# Pairing a nanobody with the strand face of an HPr-family protein

## The surface the binder covers

The target is an HPr-family phosphocarrier protein from Nocardioides. The nanobody studied here covers a face built mostly from neighbouring strands, with short loops at its edges. Small apolar side chains lie there beside hydroxyl-bearing ones, and acidic residues sit among them. Every structure described is a computed model, and whether a mutation helped or hurt binding was also predicted computationally, with no measurement to confirm it.

Target sequence: MTPKRSALGEPEPEPDEPGPSDQGGSASPTHASVTLTLINPTGLHARPAAQLATALGQLDAEVVVAANGRTADGASSLELLTLGTEQGSEITVSASGPDAQRAVDTARTLVEDGFGELEQDQPAT

Starting binder sequence: QVQLQESGGGLVQPGGSLRLSCAASGDIDGILAVGWYRQAPGHQRELVAVKLAGFSADYTESVKGRFTISRDNARKMVYLQMNSLKPEDTAVYYCNAEKVVYSGGRNTLVDYWGQGTQVTVSS

Predicted starting complex, target first:
């Protein structure tokens, strides 16, 4: 469809997502967010919190993590511990900067991997 | 619920300045980020500036050094100071607030938008 020709005057309004993720190719977004559910037994306890904070702290992005009505700097394992999450808790990751999308993708990957706390199917012999 | 109302748009000559305002009302607890977006005719809406709670502001590359987002917490206002305006800055500018609502053990991410204010930089 040709751009924004309103036969009846309706460009698509945004429902409740932030700006379009269509970056026209290679332009990096400066903001990204996602809500994830923790699947690992300990949630963001000491080791998972350290894993997340270390991974996010290496990126060129600022990250806020929200859970249980609290917020934390995603690059601070100590602040992440204050969220009080457990298995099944929802966290929202909101990031800005050149690596904002990478920050969200990193958090998603770590959460989906259960921070390495999920049962292994290859026991040591 | 949060309600956002922008103001301060208008016509300006290239090289001029404008200051956009965004007044927030309602329950503003849980806001993670505030920002400004813009949409020009024939283009998709793009992020201009964002400020995460607890962090410095960040800007899309085309406006760095020219635009500044700021807050006045006493008045619950967010501003966008736009200097050295160019014709390509012509767009409708939208204020955005990203809020997390924690209820019933769930995190619900909600974006609130103003109605937009037109900025036109005539050449």
């Amino acid at each position: 469809m040709t751009p924004k020709r309103s036969a009846l005057g309706e460009p698509e309004p945004e429902p409740d997502e932030p700006g379009p993720s269509d970056q026209g190719g290679s332009a990096s977004p400066t903001h990204a967010s996602v809500t994830l559910t923790l699947i690992n037994p300990t949630g963001l306890h000491a080791r998972p919190a350290a894993q997340l904070a270390t991974a996010l702290g290496q990126l060129d992005a600022e990250v806020v993590v929200a859970a249980n009505g609290r917020t934390a700097d995603g690059a601070s394992s100590l602040e992440l511990l204050t969220l009080g999450t457990e298995q099944g808790s929802e966290i929202t990751v909101s990031a800005s900067g050149p690596d904002a999308q990478r920050a969200v993708d990193t958090a998603r990957t770590l959460v989906e991997d259960g921070f390495g706390e999920l049962e292994q199917d290859q026991p040591a012999t | 619920q949060v309600q956002l109302q922008e103001s301060g748009g208008g016509l300006v000559q290239p090289g001029g300045s404008l200051r956009l305002s965004c007044a927030a009302s309602g329950d503003i607890d849980g806001i993670l980020a505030v920002g400004w977006y813009r949409q020009a005719p024939g283009h998709q809406r793009e992020l201009v500036a964002v400020k995460l709670a607890g962090f410095s502001a960040d800007y899309t590359e085309s406006v760095k050094g020219r635009f500044t987002i700021s807050r006045d917490n006493a008045r619950k206002m967010v501003y966008l100071q736009m200097n050295s305006l160019k014709p390509e800055d012509t767009a409708v500018y939208y204020c955005n607030a990203e809020k997390v609502v924690y209820s019933g053990g769930r995190n619900t991410l909600v974006d609130y938008w103003g109605q937009g204010t037109q900025v036109t930089v005539s050449s």

Residues are numbered sequentially along each chain, not by an antibody scheme. In the starting model, binder CDR2 lay over target E62, V63, V64 and D73, with L52 also reaching S94, A95 and S96. From binder CDR1, L32 packed against target A66. In CDR3, E98 hydrogen-bonded to target H31, S33 and S94, R106 formed a salt bridge with E90, N107 bonded around A66, E90 and T92, and Y102 met the N68–G69 loop.

Each step below made one or more mutations to the reference, the best design so far.

## CDR2 over the E62–V64 strand

The first step combined A53→V and F55→L in CDR2 with L109→I in CDR3. The trio outperformed the reference in silico by a wide margin, and all three were carried forward. A53 had only grazed target V64, whereas V53 packed against T71. L55 kept the contacts F55 had made with E62, V63, V64 and D73. I109 held on to T92 and added S33 and V34. Y102 lost its contacts with N68 as the pose shifted. The extra apolar contact may have outweighed that loss, but the three effects cannot be separated.

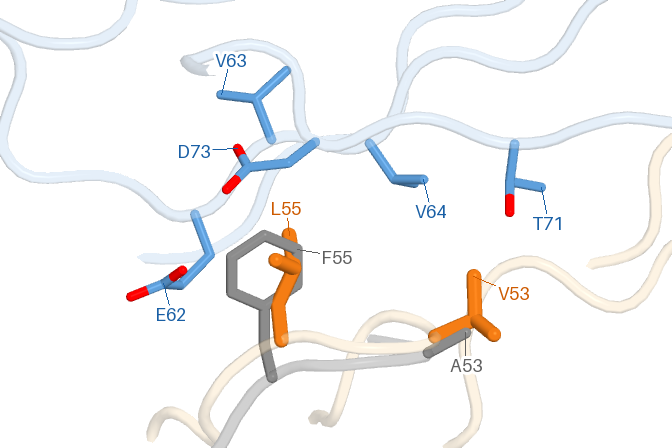
Close-up of F55→L and A53→V near target E62, V63, V64, T71 and D73, with the old side chains in gray, the new ones in orange and the target's residues in blue. Only one of the repeated predictions is pictured each time, with dashes for its possible hydrogen bonds; a bond that most other predictions lack is treated as absent in the text.

## The centre, around H31, S33 and S94

Next came A33→Y in CDR1 with E98→S and R106→H in CDR3. This set underperformed the reference in silico by a wide margin, so the reference stood. A33 was a small residue just touching target H31 and S94. E98 hydrogen-bonded to H31, S33 and S94, and R106 paired with E90. The model did not settle on a binding pose for the variant, so its new contacts are unknown. A plausible reason is the loss of charge at E98, since serine is shorter and neutral, though any of the three could have contributed.

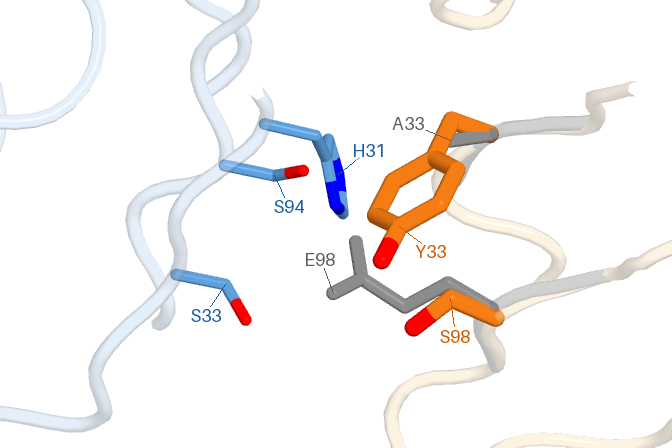
Close-up of E98→S and A33→Y near target H31, S33 and S94, with the variant laid onto the earlier design's pose.

The following step joined Y59→F in CDR2 to E98→I and I109→F in CDR3. Far behind the reference in silico, this combination was dropped. Y59 had made only slight contact with target P29, while E98 held its hydrogen bonds to H31, S33 and S94, and I109 packed on S33, V34 and T92. Again no reliable pose emerged. Isoleucine cannot replace the polar bonds of E98, which probably hurt, but the share of each mutation is unresolved.

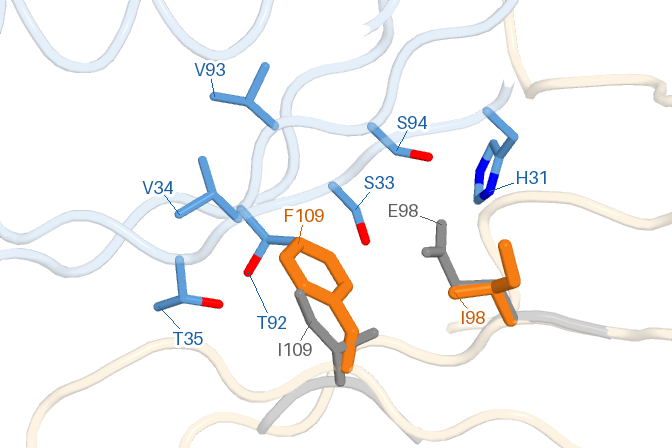
Close-up of I109→F and E98→I near target H31, S33, V34, T35, T92, V93 and S94, with the variant laid onto the earlier design's pose.

L32→H and A33→N in CDR1 were then tried with D58→H in CDR2. The three together underperformed the reference in silico by a large margin and were not kept. L32 had packed on target A66 and T92, A33 lightly touched H31 and S94, and D58 lay loosely by P29, S96 and G97. The variant's placement was too uncertain to read contacts from. Putting a polar histidine where leucine met A66 may have cost apolar packing, although the trial does not isolate that change.

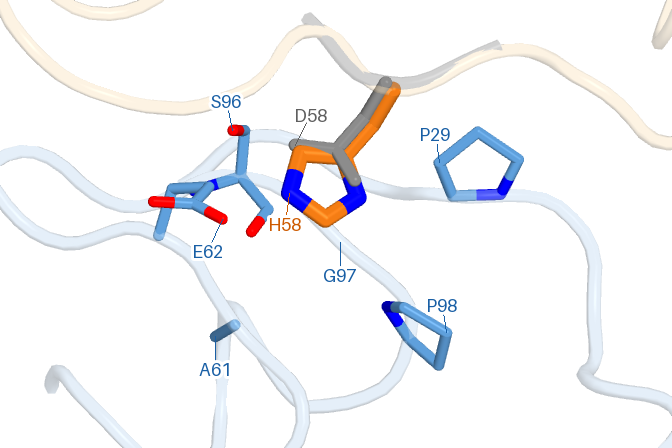
Close-up of D58→H near target P29, A61, E62, S96, G97 and P98, with the variant laid onto the earlier design's pose.

## CDR2, from the valines to E62

Two CDR2 mutations followed, L52→V and S56→D. As a pair they fell far short of the reference in silico, and the reference was unchanged. L52 had packed broadly on target E62, V63, V64, S94, A95 and S96, and S56 had brushed E62. The model gave no dependable pose for the pair. D56 would bring a negative charge near the negative E62, and valine is smaller than leucine; either could explain the drop.

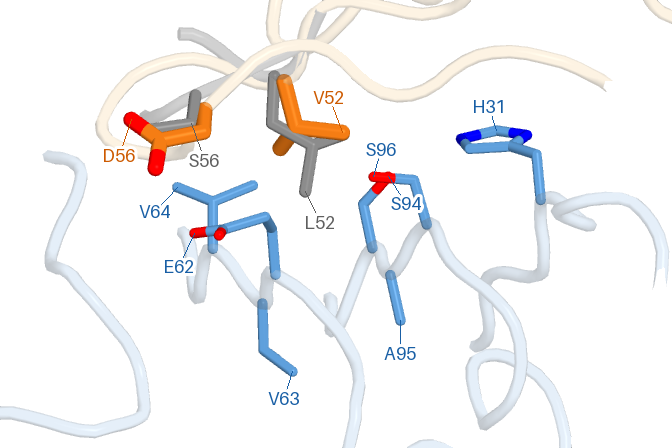
Close-up of L52→V and S56→D near target H31, E62, V63, V64, S94, A95 and S96, with the variant laid onto the earlier design's pose.

Y59→L, also in CDR2, was tested alone. It underperformed the reference in silico by a wide margin, so Y59 stayed. This tyrosine had made only marginal contact with target P29, and L59 made no steady contact at all. Elsewhere the pose shifted: V50 moved from S96 to H31, Y102 regained N68, V53 let go of T71, and E98 no longer packed on H31. So small a direct contact does not explain so large a predicted loss.

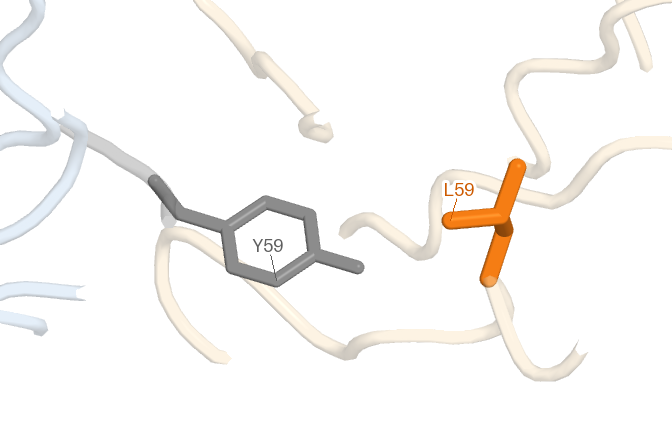
Close-up of Y59→L, with the old binder laid onto the new pose and no target residue close enough to be drawn.

The next step paired G30→N in CDR1 with S56→R in CDR2. The pair outperformed the reference in silico by a wide margin, and both mutations were carried forward. G30 had no steady contact, and N30 only grazed target G69. S56 had barely met E62, whereas R56 packed on it and formed a salt bridge. Y102 now hydrogen-bonded to the backbone of A67 and packed on N68, while E98 lost its packing on H31. Opposite charges at R56 and E62 offer the simplest reason, though N30 was never tested apart.

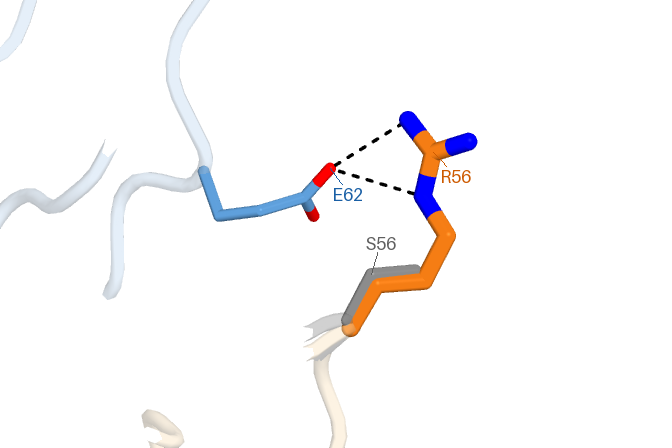
Close-up of S56→R near target E62, with the old binder laid onto the new pose.

## CDR3 between the N68–G69 loop and T92

V50→L in CDR2 was combined with Y102→W and D111→S in CDR3. This set trailed the reference in silico by a wide margin and was set aside. V50 had packed on target H31 and S96. Y102 had hydrogen-bonded to the backbone of A67 and G69 and packed on A67, N68 and G69, while D111 had no steady contact. The variant's pose was unresolved. Tryptophan is bulkier than tyrosine and lacks its hydroxyl, which may have disturbed the loop contacts, but V50→L could also be responsible.

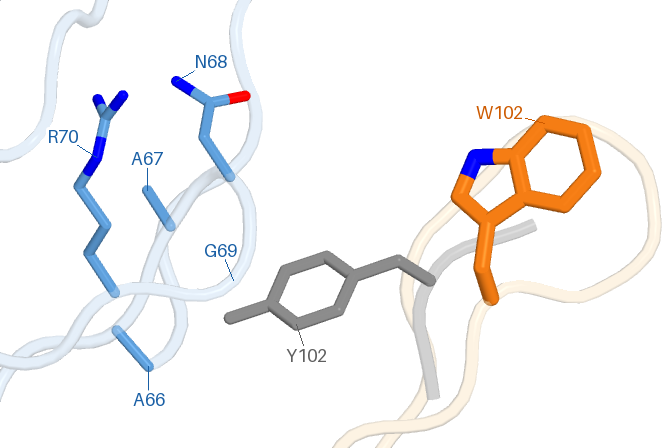
Close-up of Y102→W near target A66, A67, N68, G69 and R70, with the variant laid onto the earlier design's pose.

Two CDR3 mutations came next, V100→M and I109→K. Together they underperformed the reference in silico by a large margin, leaving it in place. M100 packed on target A66, which V100 had only touched along with T92. K109 gained a hydrogen bond to S33 but gave up the packing of I109 on V34 and T92. Y102 lost its contacts with A67, and N107 lost its bond to T92. A charged lysine probably suits this partly apolar site less well than isoleucine, though M100 may share the blame.

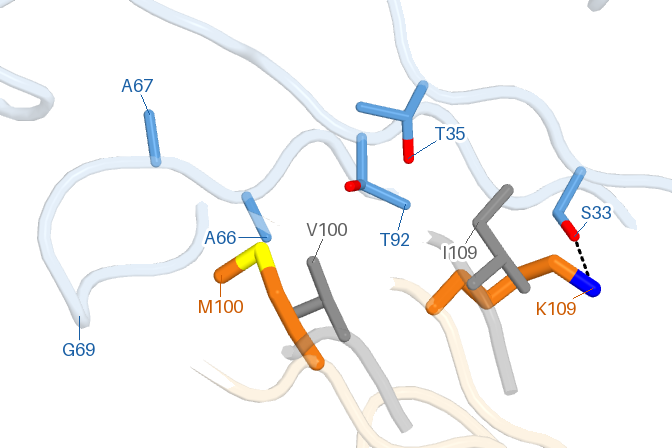
Close-up of I109→K and V100→M near target S33, T35, A66, A67, G69 and T92, with the old binder laid onto the new pose.

L32→F in CDR1 was then joined to I109→L in CDR3. The result was far weaker than the reference in silico, and neither mutation was kept. L32 had packed on target A66 and S94, and I109 on S33, V34 and T92. No trustworthy pose was available for the variant. Phenylalanine is larger than leucine and may have fitted poorly beside A66, but this step alone cannot separate the two changes.

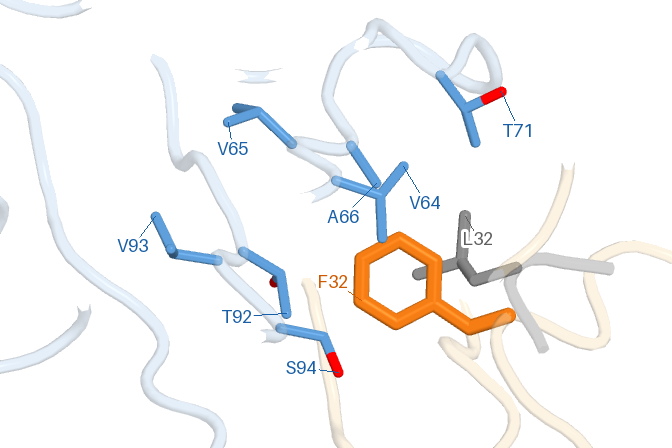
Close-up of L32→F near target V64, V65, A66, T71, T92, V93 and S94.

Y102→W returned, this time with A33→T in CDR1. The pair again underperformed the reference in silico by a wide margin, and Y102 and A33 remained. Y102 still held the backbone of target A67 and G69, and A33 lay lightly against H31 and S94. As before with W102, the model found no firm pose. The added bulk of tryptophan is again a reasonable suspect, with A33→T an equally untested one.

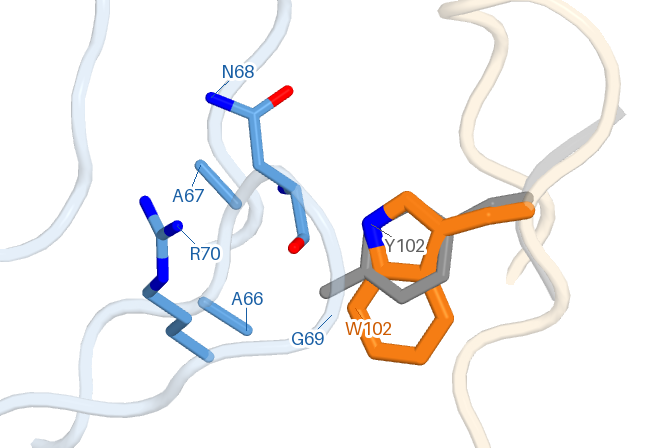
Close-up of Y102→W near target A66, A67, N68, G69 and R70, with the variant laid onto the earlier design's pose.

I109→L was next tried on its own. It underperformed the reference in silico, plainly but by less than the earlier pair with L32→F, and I109 was retained. I109 had packed on target S33, V34 and T92; L109 only skimmed S33 and T92. V100 gained packing on T92 and N107 a bond to the backbone of A66, but Y102 lost its bond to the backbone of A67. The two side chains are equally apolar, so their different branching probably matters here.

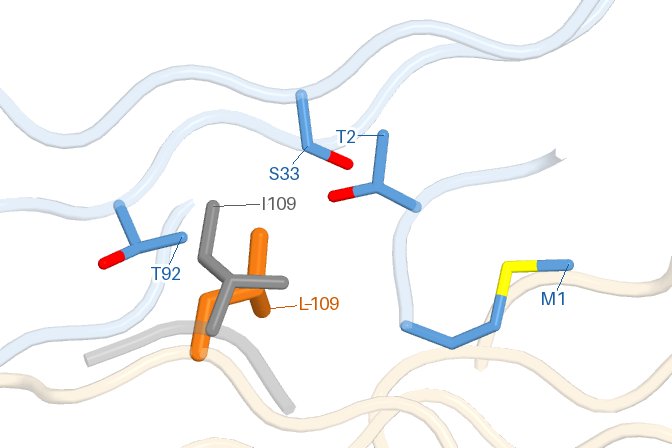
Close-up of I109→L near target M1, T2, S33 and T92, with the old binder laid onto the new pose.

## N107 and its neighbours along E90

The next step took L55→F in CDR2 together with N107→Q and I109→P in CDR3. It underperformed the reference in silico by a wide margin and was not carried forward. F55 lost contact with target V64, and P109 kept only T92. Q107 still bonded to T92 and, through its own backbone, to E90, but its backbone bond to T35 was gone. R56 also lost its salt bridge with E62. The loss of that charge pairing may have contributed, yet no single mutation can be held responsible.

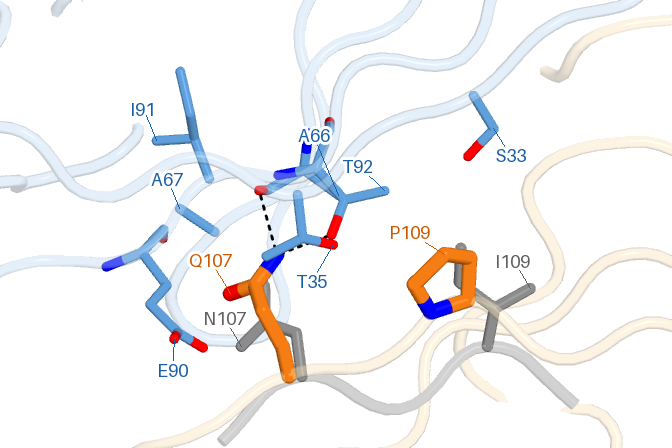
Close-up of N107→Q and I109→P near target S33, T35, A66, A67, E90, I91 and T92.

N107→Y then tested the same CDR3 position alone. It fell far below the reference in silico, so N107 stayed. The asparagine side chain had bonded to T92 and to the backbone of E90 on the target, while its own backbone bonded to T35 and E90. Y107 kept only the backbone bond to E90 and packing there. Y102 also lost A67 and its packing on N68, despite new packing on T92 by L32 and V100. Tyrosine's bulk probably prevented it from replacing the compact, polar asparagine.

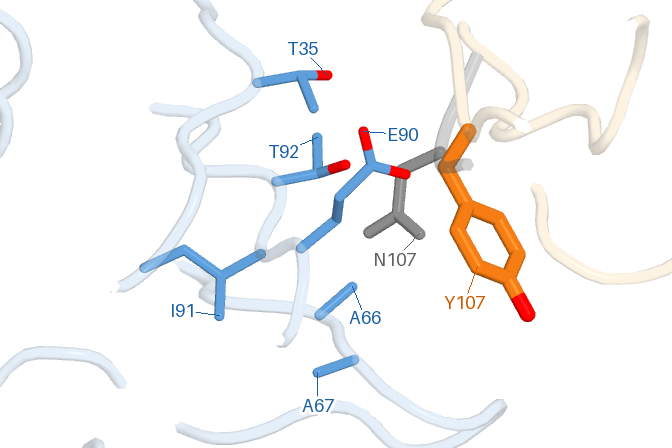
Close-up of N107→Y near target T35, A66, A67, E90, I91 and T92.

## The S96–G97 edge

At the rim of CDR2, D58→N was made alone. It outperformed the reference in silico by a clear but not large margin, and N58 was carried forward. D58 had packed on target S96 and G97; N58 kept that packing and added a hydrogen bond to S96. E98 also packed on H31 again. Replacing a charged side chain with a neutral one that can still hydrogen-bond appears to suit this edge.

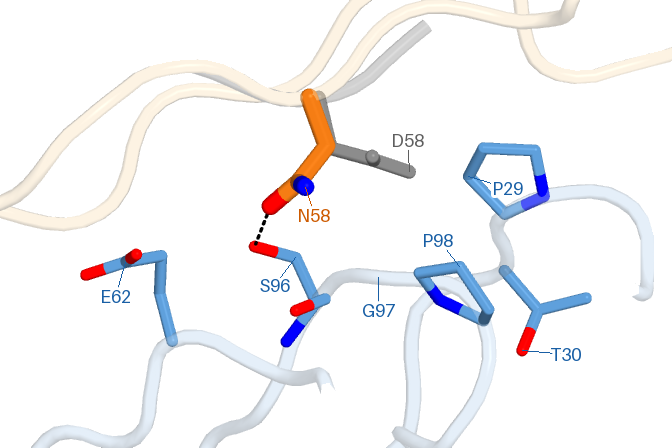
Close-up of D58→N near target P29, T30, E62, S96, G97 and P98.

## V100 beside A66 and T92

V100→Y was then tried alone in CDR3. It underperformed the reference in silico by a clear margin, so V100 remained. V100 had packed on target T92, and Y100 packed on both A66 and T92. That local gain came with losses at Y102, which gave up its bond to the backbone of A67 and its packing on A67 and G69. The larger tyrosine may have displaced its neighbour.

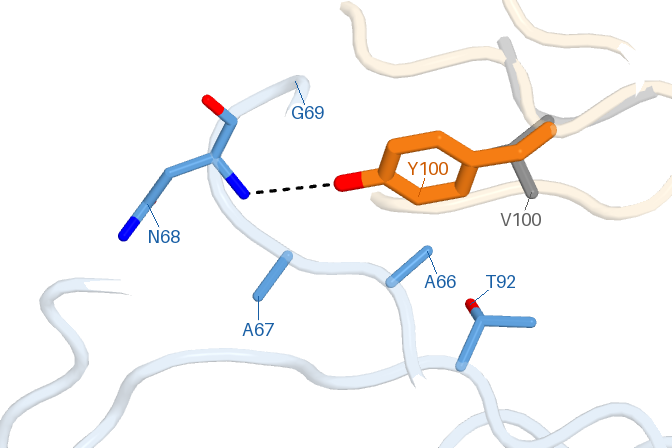
Close-up of V100→Y near target A66, A67, N68, G69 and T92, with the old binder laid onto the new pose.

## The best design

The best design was the reference after D58→N. It carried N30, V53, L55, R56, N58 and I109, and it outperformed the starting binder in silico by a wide margin.

Final binder sequence: QVQLQESGGGLVQPGGSLRLSCAASGDIDNILAVGWYRQAPGHQRELVAVKLVGLRANYTESVKGRFTISRDNARKMVYLQMNSLKPEDTAVYYCNAEKVVYSGGRNTIVDYWGQGTQVTVSS

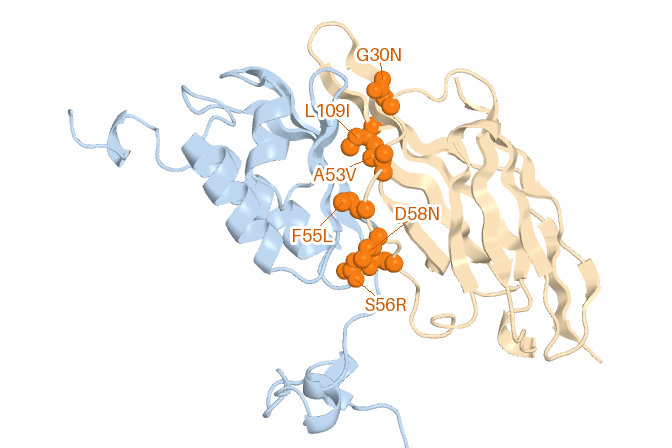
The whole final complex, with the target in pale blue, the binder in pale orange and the side chains that differ from the start as orange spheres.

## What this target wants from a binder

Over target E62, V63, V64 and D73, the predictions favor apolar CDR2 side chains, with L52 and L55 in place and V53 reaching T71. A positive charge at 56 is favored beside E62, and a negative one there looks risky; both readings come from combined mutations. At 58, the evidence is cleaner: neutral, hydrogen-bonding asparagine was preferred to aspartate next to S96 and G97.

In the centre, the predictions favor keeping E98 for its bonds to H31, S33 and S94, and a small residue at 33, though every alternative at these positions was tested in company. The same caution applies to L32 beside A66 and to Y102 at the A67–G69 turn, where tryptophan appeared only in losing combinations. R106, which pairs with E90, was likewise never tested alone.

Along CDR3, the single mutations speak more clearly. Isoleucine at 109 was preferred to leucine against S33, V34 and T92, asparagine at 107 to tyrosine near E90 and T92, and valine at 100 to tyrosine. Y59 also deserves to stay, even though its contacts do not show why. Overall, the predictions favor compact apolar packing, charges placed opposite the target's acids, and caution with bulk in CDR3, where a new contact can cost a neighbour its own.